The binder covered a mostly helical surface of a bacterial DUF3791 domain-containing protein, where hydrophobic side chains lay among several lysines. It was an antibody Fv, and its VH and VL are each numbered sequentially. Every structure and outcome described here was computed, and no binding was measured.

Target sequence: MTDLKKKINYTVVCIAEFADRFDIAVKDAFNYLYKYQGIAFLKEHYDIEHTLSIDDAIDDLIIVCSNNGGYLK

Starting design: VH: EVQLVESGGGLVQPGRSLRLSCTASGFTLMFYFMDWVRQAPGKGLEWVAEIFESPEFDHTEYAESVKGRFTISRDDSKSIVYLQMNSLRTEDTALYYCTRDTEVEVDGEPVSFMAVWGKGTTVTVSS VL: DIQMTQSPSSVSASVGDRVTITCRASQSVSSHVNWYQQKPGKAPKLLIYKASNLHSGVPSRFSGSGSGTDFTLTISSLQPEDFASYFCQQEKEPPETFGGGTKVEME

Here is the predicted structure of the unmutated complex.
Amino acid sequence: MTDLKKKINYTVVCIAEFADRFDIAVKDAFNYLYKYQGIAFLKEHYDIEHTLSIDDAIDDLIIVCSNNGGYLK
Amino acid sequence: EVQLVESGGGLVQPGRSLRLSCTASGFTLMFYFMDWVRQAPGKGLEWVAEIFESPEFDHTEYAESVKGRFTISRDDSKSIVYLQMNSLRTEDTALYYCTRDTEVEVDGEPVSFMAVWGKGTTVTVSS
Amino acid sequence: DIQMTQSPSSVSASVGDRVTITCRASQSVSSHVNWYQQKPGKAPKLLIYKASNLHSGVPSRFSGSGSGTDFTLTISSLQPEDFASYFCQQEKEPPETFGGGTKVEME
């Protein structure tokens, strides 16, 4: 798997798990994470985040989004 | 319900072009890898091309046997994935499937598999 | 490209038999191998992902094992609906390649 494909696969998994965490549609999870800088965070910090458990990564996403105006807790 | 419906197959002469369409319903293309996989009559499966596009990522990949001749693309507003096949050869004769990948986490790492398949559309390249 | 060599190319078996199909990768793919079933005239159906994980709705008589280069799909007690072709696929490195297939047919 190329580096780009690995980042995309990880990002897609995080979006799906975020959606599951909050019981929302994948599209709504993506839009929220994109709007509140969650996707950008994953892309920028992939080297660290992908070594964490997915639950830990979702916890980080909640914090990042909240710091950028998000409302999901 | 999630569905993929391929169309655009047919009988064409070598050297000609054909465009296949895959109409997706029940999900949004932006969040998924979408692939074309073909199967020559009585033969196994051959991966052909893959696309993933989002505001943050732009990814296409091709099998070596079709690189430079085939182009995968999509139209998000119509929910269609395309395969433009140029310079067709008799060895391109196959049933062409559209597939959607699913990505899940297993033991701390992402894995991917083709969980959703269309019924396929037949391309026959013959003189 | 990673080649997936699948064997046997066909096997004749009876209902109730244990069937084992193998797949060898030309280089290590860790555990990144999926297995698909295809019945005549139908699209492939996912059975197993990441070597040993059953996809939702797949009967427990199907199992997978292996890591590195050698992988197996086992059907513990063949049922009438299991006569089909089976394909392995590696997803470790692009291009994601399939094995040549194994046809399981009635003896």

In the starting design, VH Phe33, Phe52, Phe57 and His59 gathered around target Ile8, while VH Glu50 and VL Glu96 formed salt bridges with target Lys5. VH Met30, Phe31 and Pro55 rested on target Phe30, and CDR-H3 lay across target Asn9, Val12 and Val13. This design served as the first running best. Each later design was made from the running best and compared with it.

## Design 1

VH Phe33 to Asn, with VH Gly108 to Tyr, came out behind in the prediction. Phe33 had lain against target Lys5 and Ile8, whereas Gly108 had no consistent contact. The variant could not be placed reliably. Trading a ring for a small polar group probably removed useful packing, although the two substitutions were not separated.

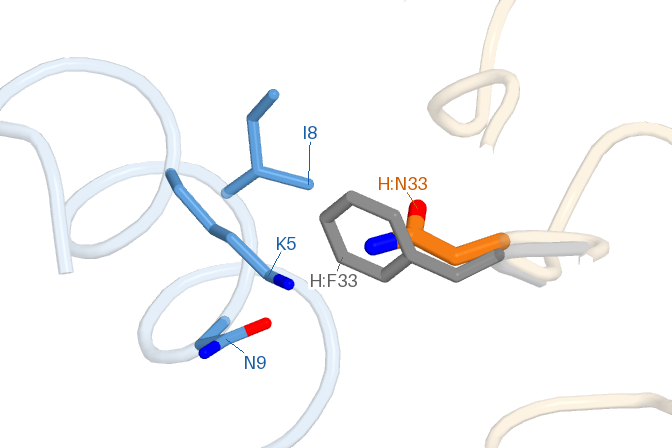
VH Phe33 (gray) to Asn (orange), overlaid on the earlier pose, with target Lys5, Ile8 and Asn9 (blue). Throughout, dashed lines are the polar contacts of just the one model drawn; the discussion ignores those that don't recur across predictions.

## Design 2

With VH Phe33 to Val and VL Glu91 to Val, predicted affinity fell. No dependable pose emerged, and of the original residues only Phe33 had made steady contact. Valine is nonpolar but may have been too short to reach both target Lys5 and Ile8.

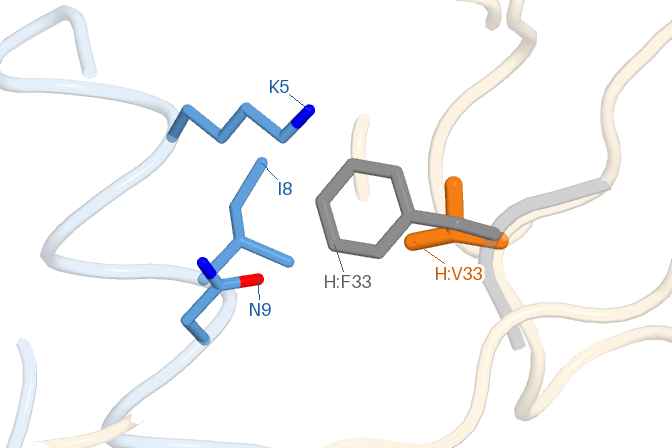
VH Phe33 to Val, overlaid on the earlier pose, with target Lys5, Ile8 and Asn9.

## Design 3

VH Phe33 to Ile and VL Lys92 to Ile together lowered predicted affinity. Lys92 had not engaged the target consistently, and the binding mode was again uncertain. Even a larger aliphatic group seemed a poor replacement for the flat ring at VH position 33, though the VL substitution may have contributed.

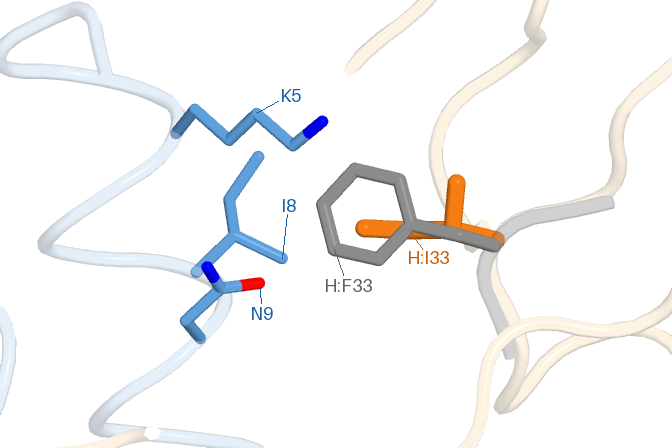
VH Phe33 to Ile, overlaid on the earlier pose, with target Lys5, Ile8 and Asn9.

## Design 4

VH Glu56 to Arg, made alone, came out behind in the prediction. The glutamate had rested against target Tyr34 and Ile39, with a backbone hydrogen bond to target Lys43. A positive charge near that lysine was plausibly unfavorable, but the pose was too uncertain to confirm this.

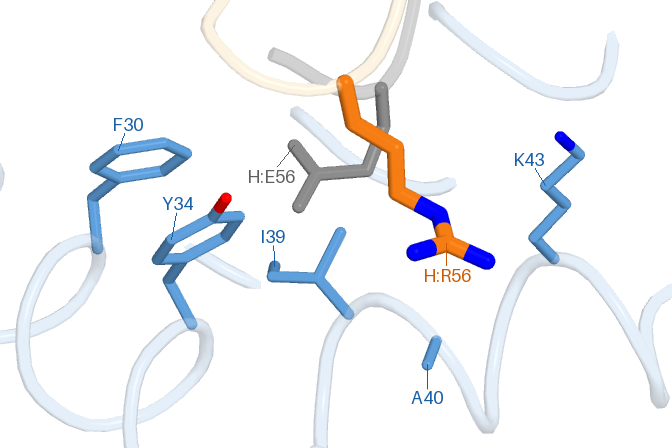
VH Glu56 to Arg, with target Tyr34, Ile39 and Lys43.

## Design 5

This design combined VH Glu50 to Lys, VH Glu103 to Asn, VL Glu91 to Thr and VL Glu93 to Ile, and its predicted affinity fell. It yielded no reliable pose. The charge reversal at VH position 50 would have broken the salt bridge with target Lys5, making it a likely cause, but no substitution was isolated.

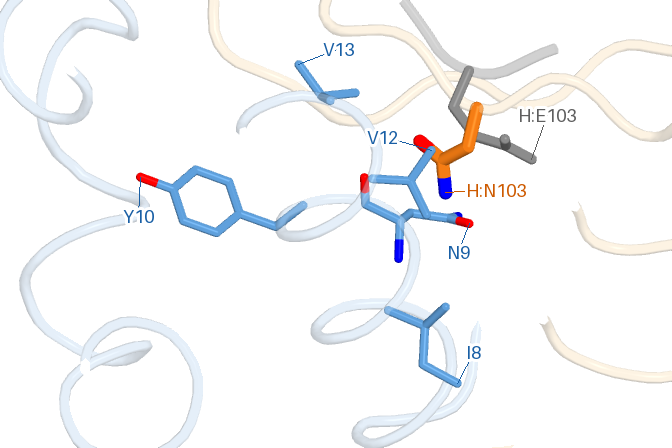
VH Glu103 to Asn, overlaid on the earlier pose, with target Asn9, Val12 and Val13.

## Design 6

VH Glu103 to Ile came out far ahead in the prediction and became the running best. The glutamate had touched target Asn9 and Val12, whereas the isoleucine lay against target Met1, Lys5 and Asn9. A nonpolar side chain probably suited this site because it could be buried without stripping water from a charge. Nearby contacts shifted too: VH Asp101 gained a salt bridge with target Lys5, and VH Pro110 left target Tyr10 and met target Met1 and Lys6.

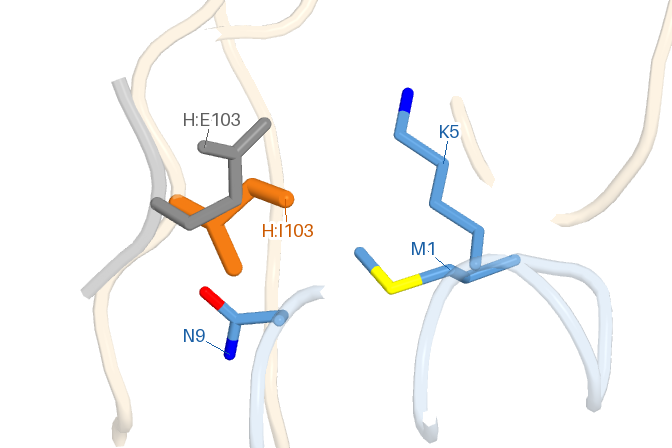
VH Glu103 to Ile, with the old binder overlaid on the new pose beside target Met1, Lys5 and Asn9.

## Design 7

After VH Phe52 to Ile and VH Val111 to Thr, predicted affinity fell sharply. Ile52 still reached target Ile8 but no longer Val12, and neighboring CDR-H2 residues lost contacts with target Tyr34 and Lys43. VH position 111 only grazed target Met1 before and after, so loss of the ring was the likelier cause.

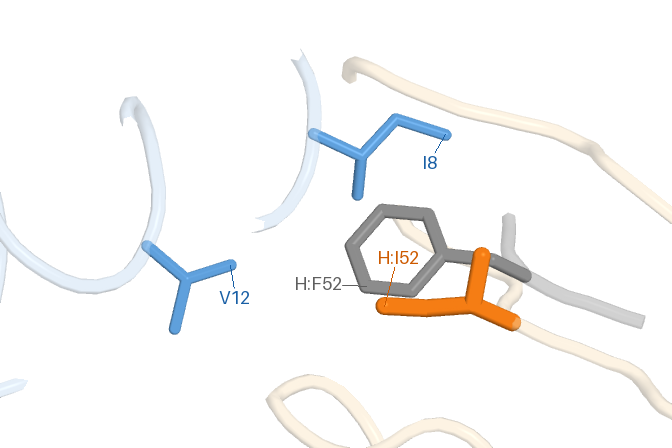
VH Phe52 to Ile, with target Ile8 and Val12.

## Design 8

VH Pro110 to Tyr, VH Val111 to Ile, VL Glu91 to Asp and VL Glu96 to Tyr together raised predicted affinity, and all were carried forward. Tyr110 kept the proline's contact with target Met1 but not Lys6, and Asp91 lost a backbone hydrogen bond to target Met1. Ile111 and Tyr96 remained marginal. Elsewhere, VH Ser112 gained a hydrogen bond to target Lys5 and VH Phe57 reached target Leu4. The benefit may therefore have been indirect, and it could not be assigned to one substitution.

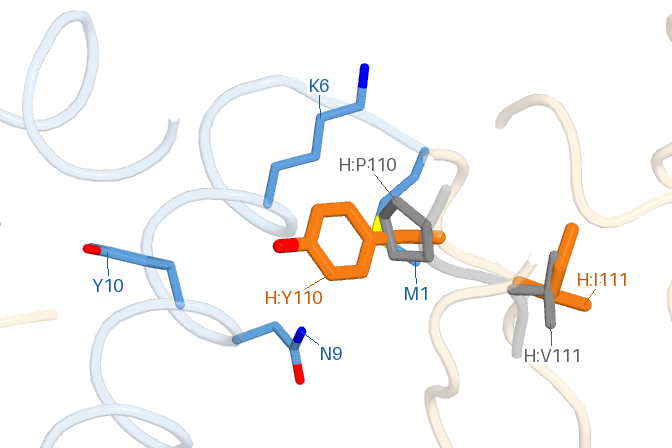
VH Pro110 to Tyr and Val111 to Ile, with target Met1, Lys6, Asn9 and Tyr10.

## Design 9

VH Phe52 to Val, paired with VL Glu93 to Trp, came out far behind in the prediction. The complex could not be modelled with confidence. Glu93 had only brushed target Met1, whereas Phe52 had spanned target Ile8 and Val12. As in design 7, a smaller branched residue probably left that hydrophobic patch poorly covered, although the bulky tryptophan could also have interfered.

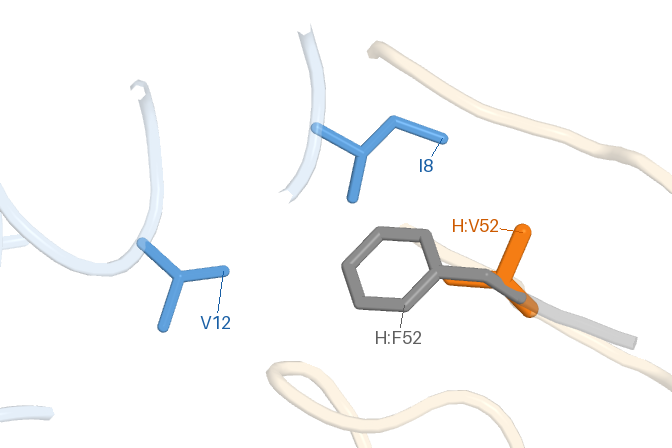
VH Phe52 to Val, with target Ile8 and Val12.

## Design 10

VH Ile103 to Tyr lowered predicted affinity. The tyrosine touched target Asn9 and Val12, as the original glutamate had, and gave up target Met1 and Lys5. The hydrogen bond from VH Ser112 to target Lys5 also disappeared. The position appeared to prefer a compact nonpolar side chain to a charged or aromatic one.

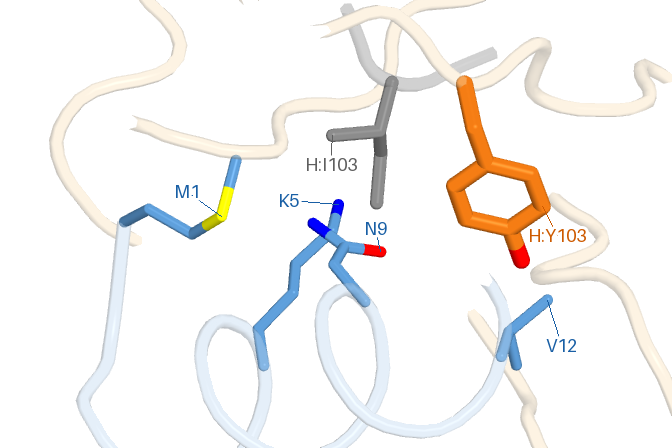
VH Ile103 to Tyr, with target Met1, Lys5, Asn9 and Val12.

## Design 11

VH Glu56 to Arg, now made on design 8, again came out behind in the prediction. The arginine retained the contacts with target Tyr34 and Ile39 and the backbone hydrogen bond to target Lys43, and it added target Ala40. Lost contacts thus did not explain the result, leaving repulsion from Lys43 as a plausible reason.

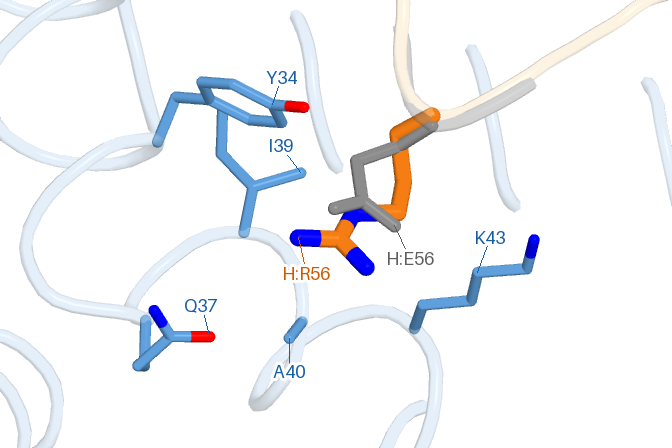
VH Glu56 to Arg, with target Tyr34, Ile39, Ala40 and Lys43.

## Design 12

With VH Phe33 to Trp and VH Phe57 to Tyr, predicted affinity fell. Both new rings kept the old partners, and Trp33 added a hydrogen bond to target Asn9. However, VH Ile103 lost target Met1 and Lys5 while gaining Val12, and VH His59 moved from target Ile8 to Leu4. One or both larger rings may have displaced their neighbors.

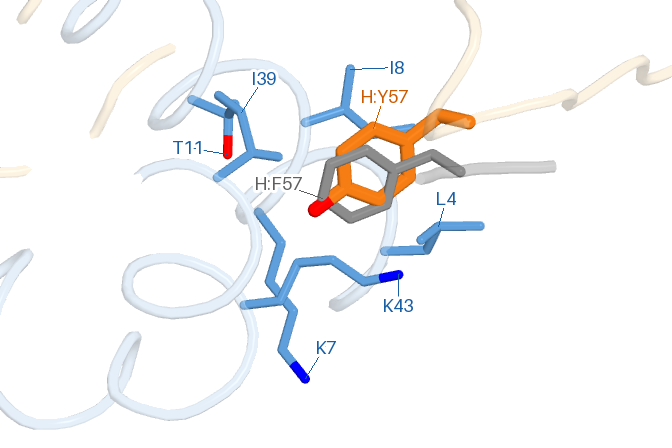
VH Phe57 to Tyr, with target Leu4, Ile8, Thr11 and Lys43.

## Design 13

VH Tyr110 to Val left predicted affinity about the same, and the tyrosine was kept. Either residue lay against target Met1. VL Asp91 gained a backbone hydrogen bond with that methionine, while VH Ile103 and Ser112 lost contact with target Lys5. These shifts may have offset each other, and the ring appeared dispensable in this setting.

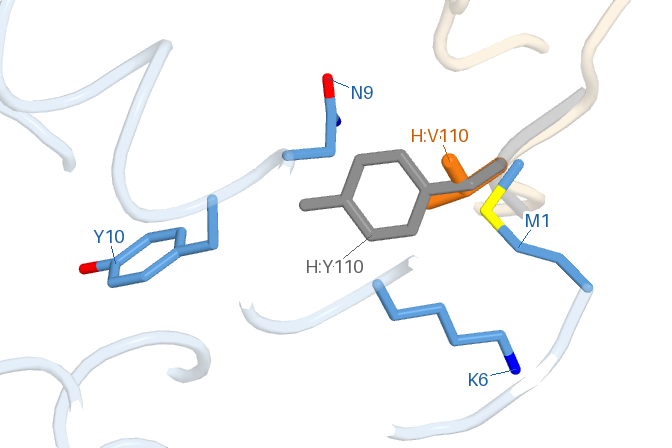
VH Tyr110 to Val, with target Met1, Lys6, Asn9 and Tyr10.

## Design 14

VL Tyr96 to Asn came out about level in the prediction and was not carried forward. The tyrosine had only skimmed target Lys5, and the asparagine made no persistent contact. This suggested that the ring at this position contributed little.

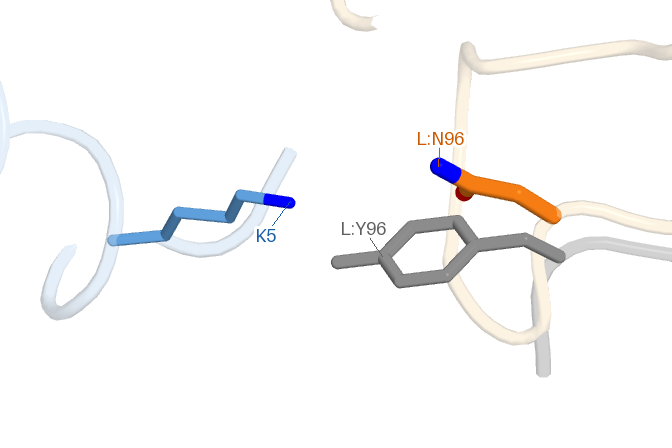
VL Tyr96 to Asn, with target Lys5.

## Design 15

VH Phe57 to Ala and VH Ser112 to Lys produced a large fall in predicted affinity. No trustworthy pose was obtained. Alanine removed a ring that had touched target Leu4, Ile8, Thr11 and Lys43, and lysine put a positive charge where serine had hydrogen-bonded to target Lys5. Either change could have accounted for the loss.

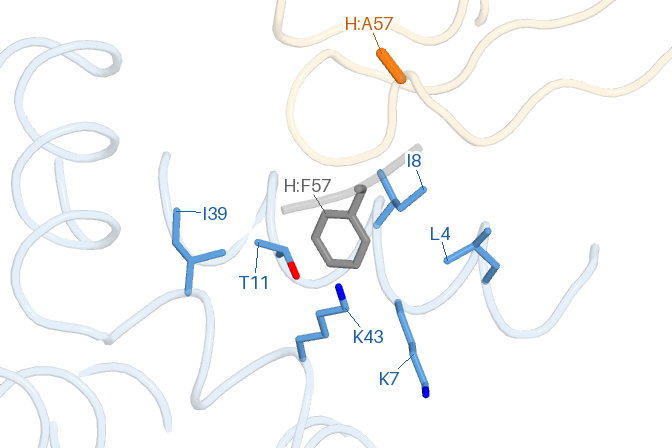
VH Phe57 to Ala, overlaid on the earlier pose, with target Leu4, Ile8, Thr11 and Lys43.

## Design 16

VH Met30 to Glu, with VH Tyr110 to Phe, came out far behind in the prediction. Glu30 formed a salt bridge with target Lys27 in place of the methionine's contact with target Phe30. VH Phe110 still met target Met1. Because position 110 had tolerated valine, the loss more likely arose at VH position 30, where a surface salt bridge may have been poor compensation for hydrophobic packing.

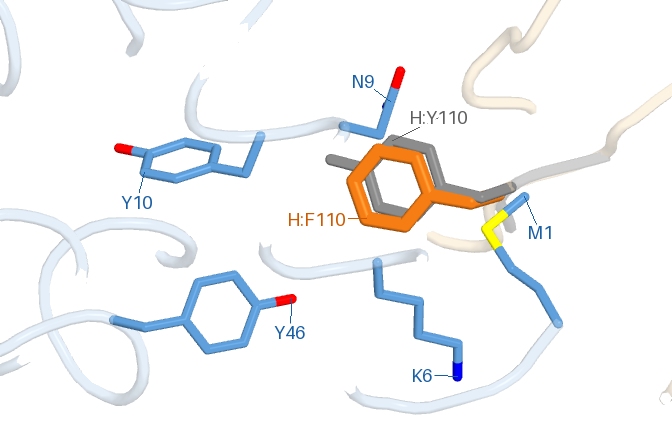
VH Tyr110 to Phe, with target Met1, Lys6, Asn9 and Tyr10.

## Design 17

With VH Ser54 to Met and VL His32 to Asp, predicted affinity rose, giving a new running best. Neither original residue had made a steady contact. Met54 reached target Ile15 and Phe30, a nonpolar patch suited to its flexible side chain, and Asp32 hydrogen-bonded to the backbone of target Met1. VH Ile103 also exchanged target Met1 for Val12 and Val13. Both substitutions plausibly helped, but their shares were unresolved.

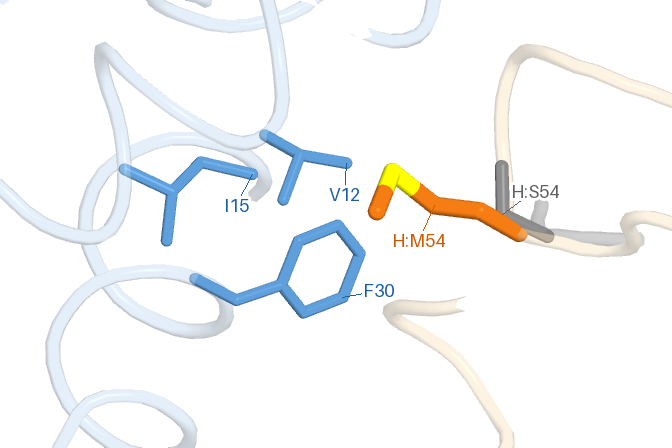
VH Ser54 to Met, with target Val12, Ile15 and Phe30.

## Design 18

VL Asp32 to Lys and VL Lys92 to Gly together came out behind in the prediction. Lys32 lost the hydrogen bond to target Met1, whereas Gly92 preserved a backbone-to-backbone bond with it, which needs no side chain. VH Ile103 moved off target Val12 and Val13, and VH Glu109 off target Lys6. The charge reversal beside the target's amino terminus seemed the likelier cause.

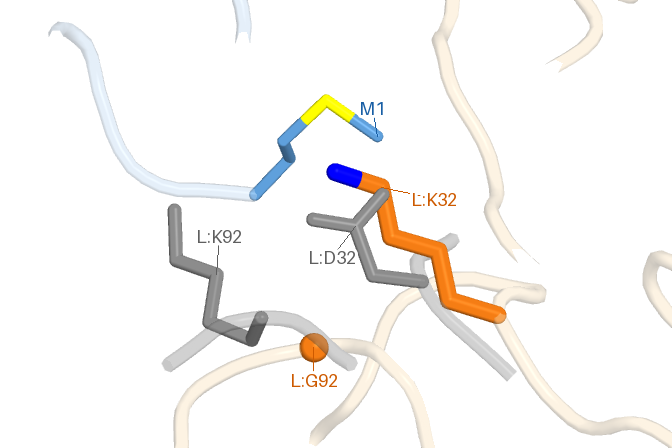
VL Lys92 to Gly and Asp32 to Lys, with target Met1.

## The best design and its interface

Design 17 was the best overall and came out far ahead of the starting design in the prediction, with a confidently modelled interface. It carried VH Ser54 to Met, Glu103 to Ile, Pro110 to Tyr and Val111 to Ile, together with VL His32 to Asp, Glu91 to Asp and Glu96 to Tyr.

Final design: VH: EVQLVESGGGLVQPGRSLRLSCTASGFTLMFYFMDWVRQAPGKGLEWVAEIFEMPEFDHTEYAESVKGRFTISRDDSKSIVYLQMNSLRTEDTALYYCTRDTIVEVDGEYISFMAVWGKGTTVTVSS VL: DIQMTQSPSSVSASVGDRVTITCRASQSVSSDVNWYQQKPGKAPKLLIYKASNLHSGVPSRFSGSGSGTDFTLTISSLQPEDFASYFCQQDKEPPYTFGGGTKVEME

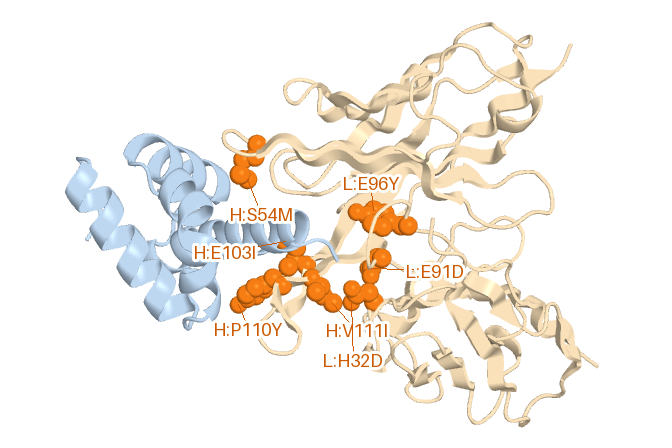
The final complex, with the target in pale blue, the binder in pale orange and the side chains that differ from the start as orange spheres.

The predictions favored a hydrophobic center, with phenylalanines at VH positions 33, 52 and 57 around target Ile8, and nonpolar residues at VH positions 30, 31, 54 and 55 over target Phe30. Isoleucine at VH position 103 had the clearest individual support, ranking above both glutamate and tyrosine. Around this center, the favored design met the target's lysines with acids: VH Glu50 and Asp101 at Lys5, VH Glu109 at Lys6, and VH Glu56 at Lys43. Target Met1 was held by VH Ile111, VL Asp32 and the backbone of VL positions 91 and 92. VH position 110 and VL position 96 each tolerated a smaller residue when tested.

The predictions disfavored arginine at VH position 56. Less directly, since these substitutions came in combinations, they argued against shrinking or enlarging the central phenylalanines, placing an acid at VH position 30, or introducing lysine near target Lys5 or Met1.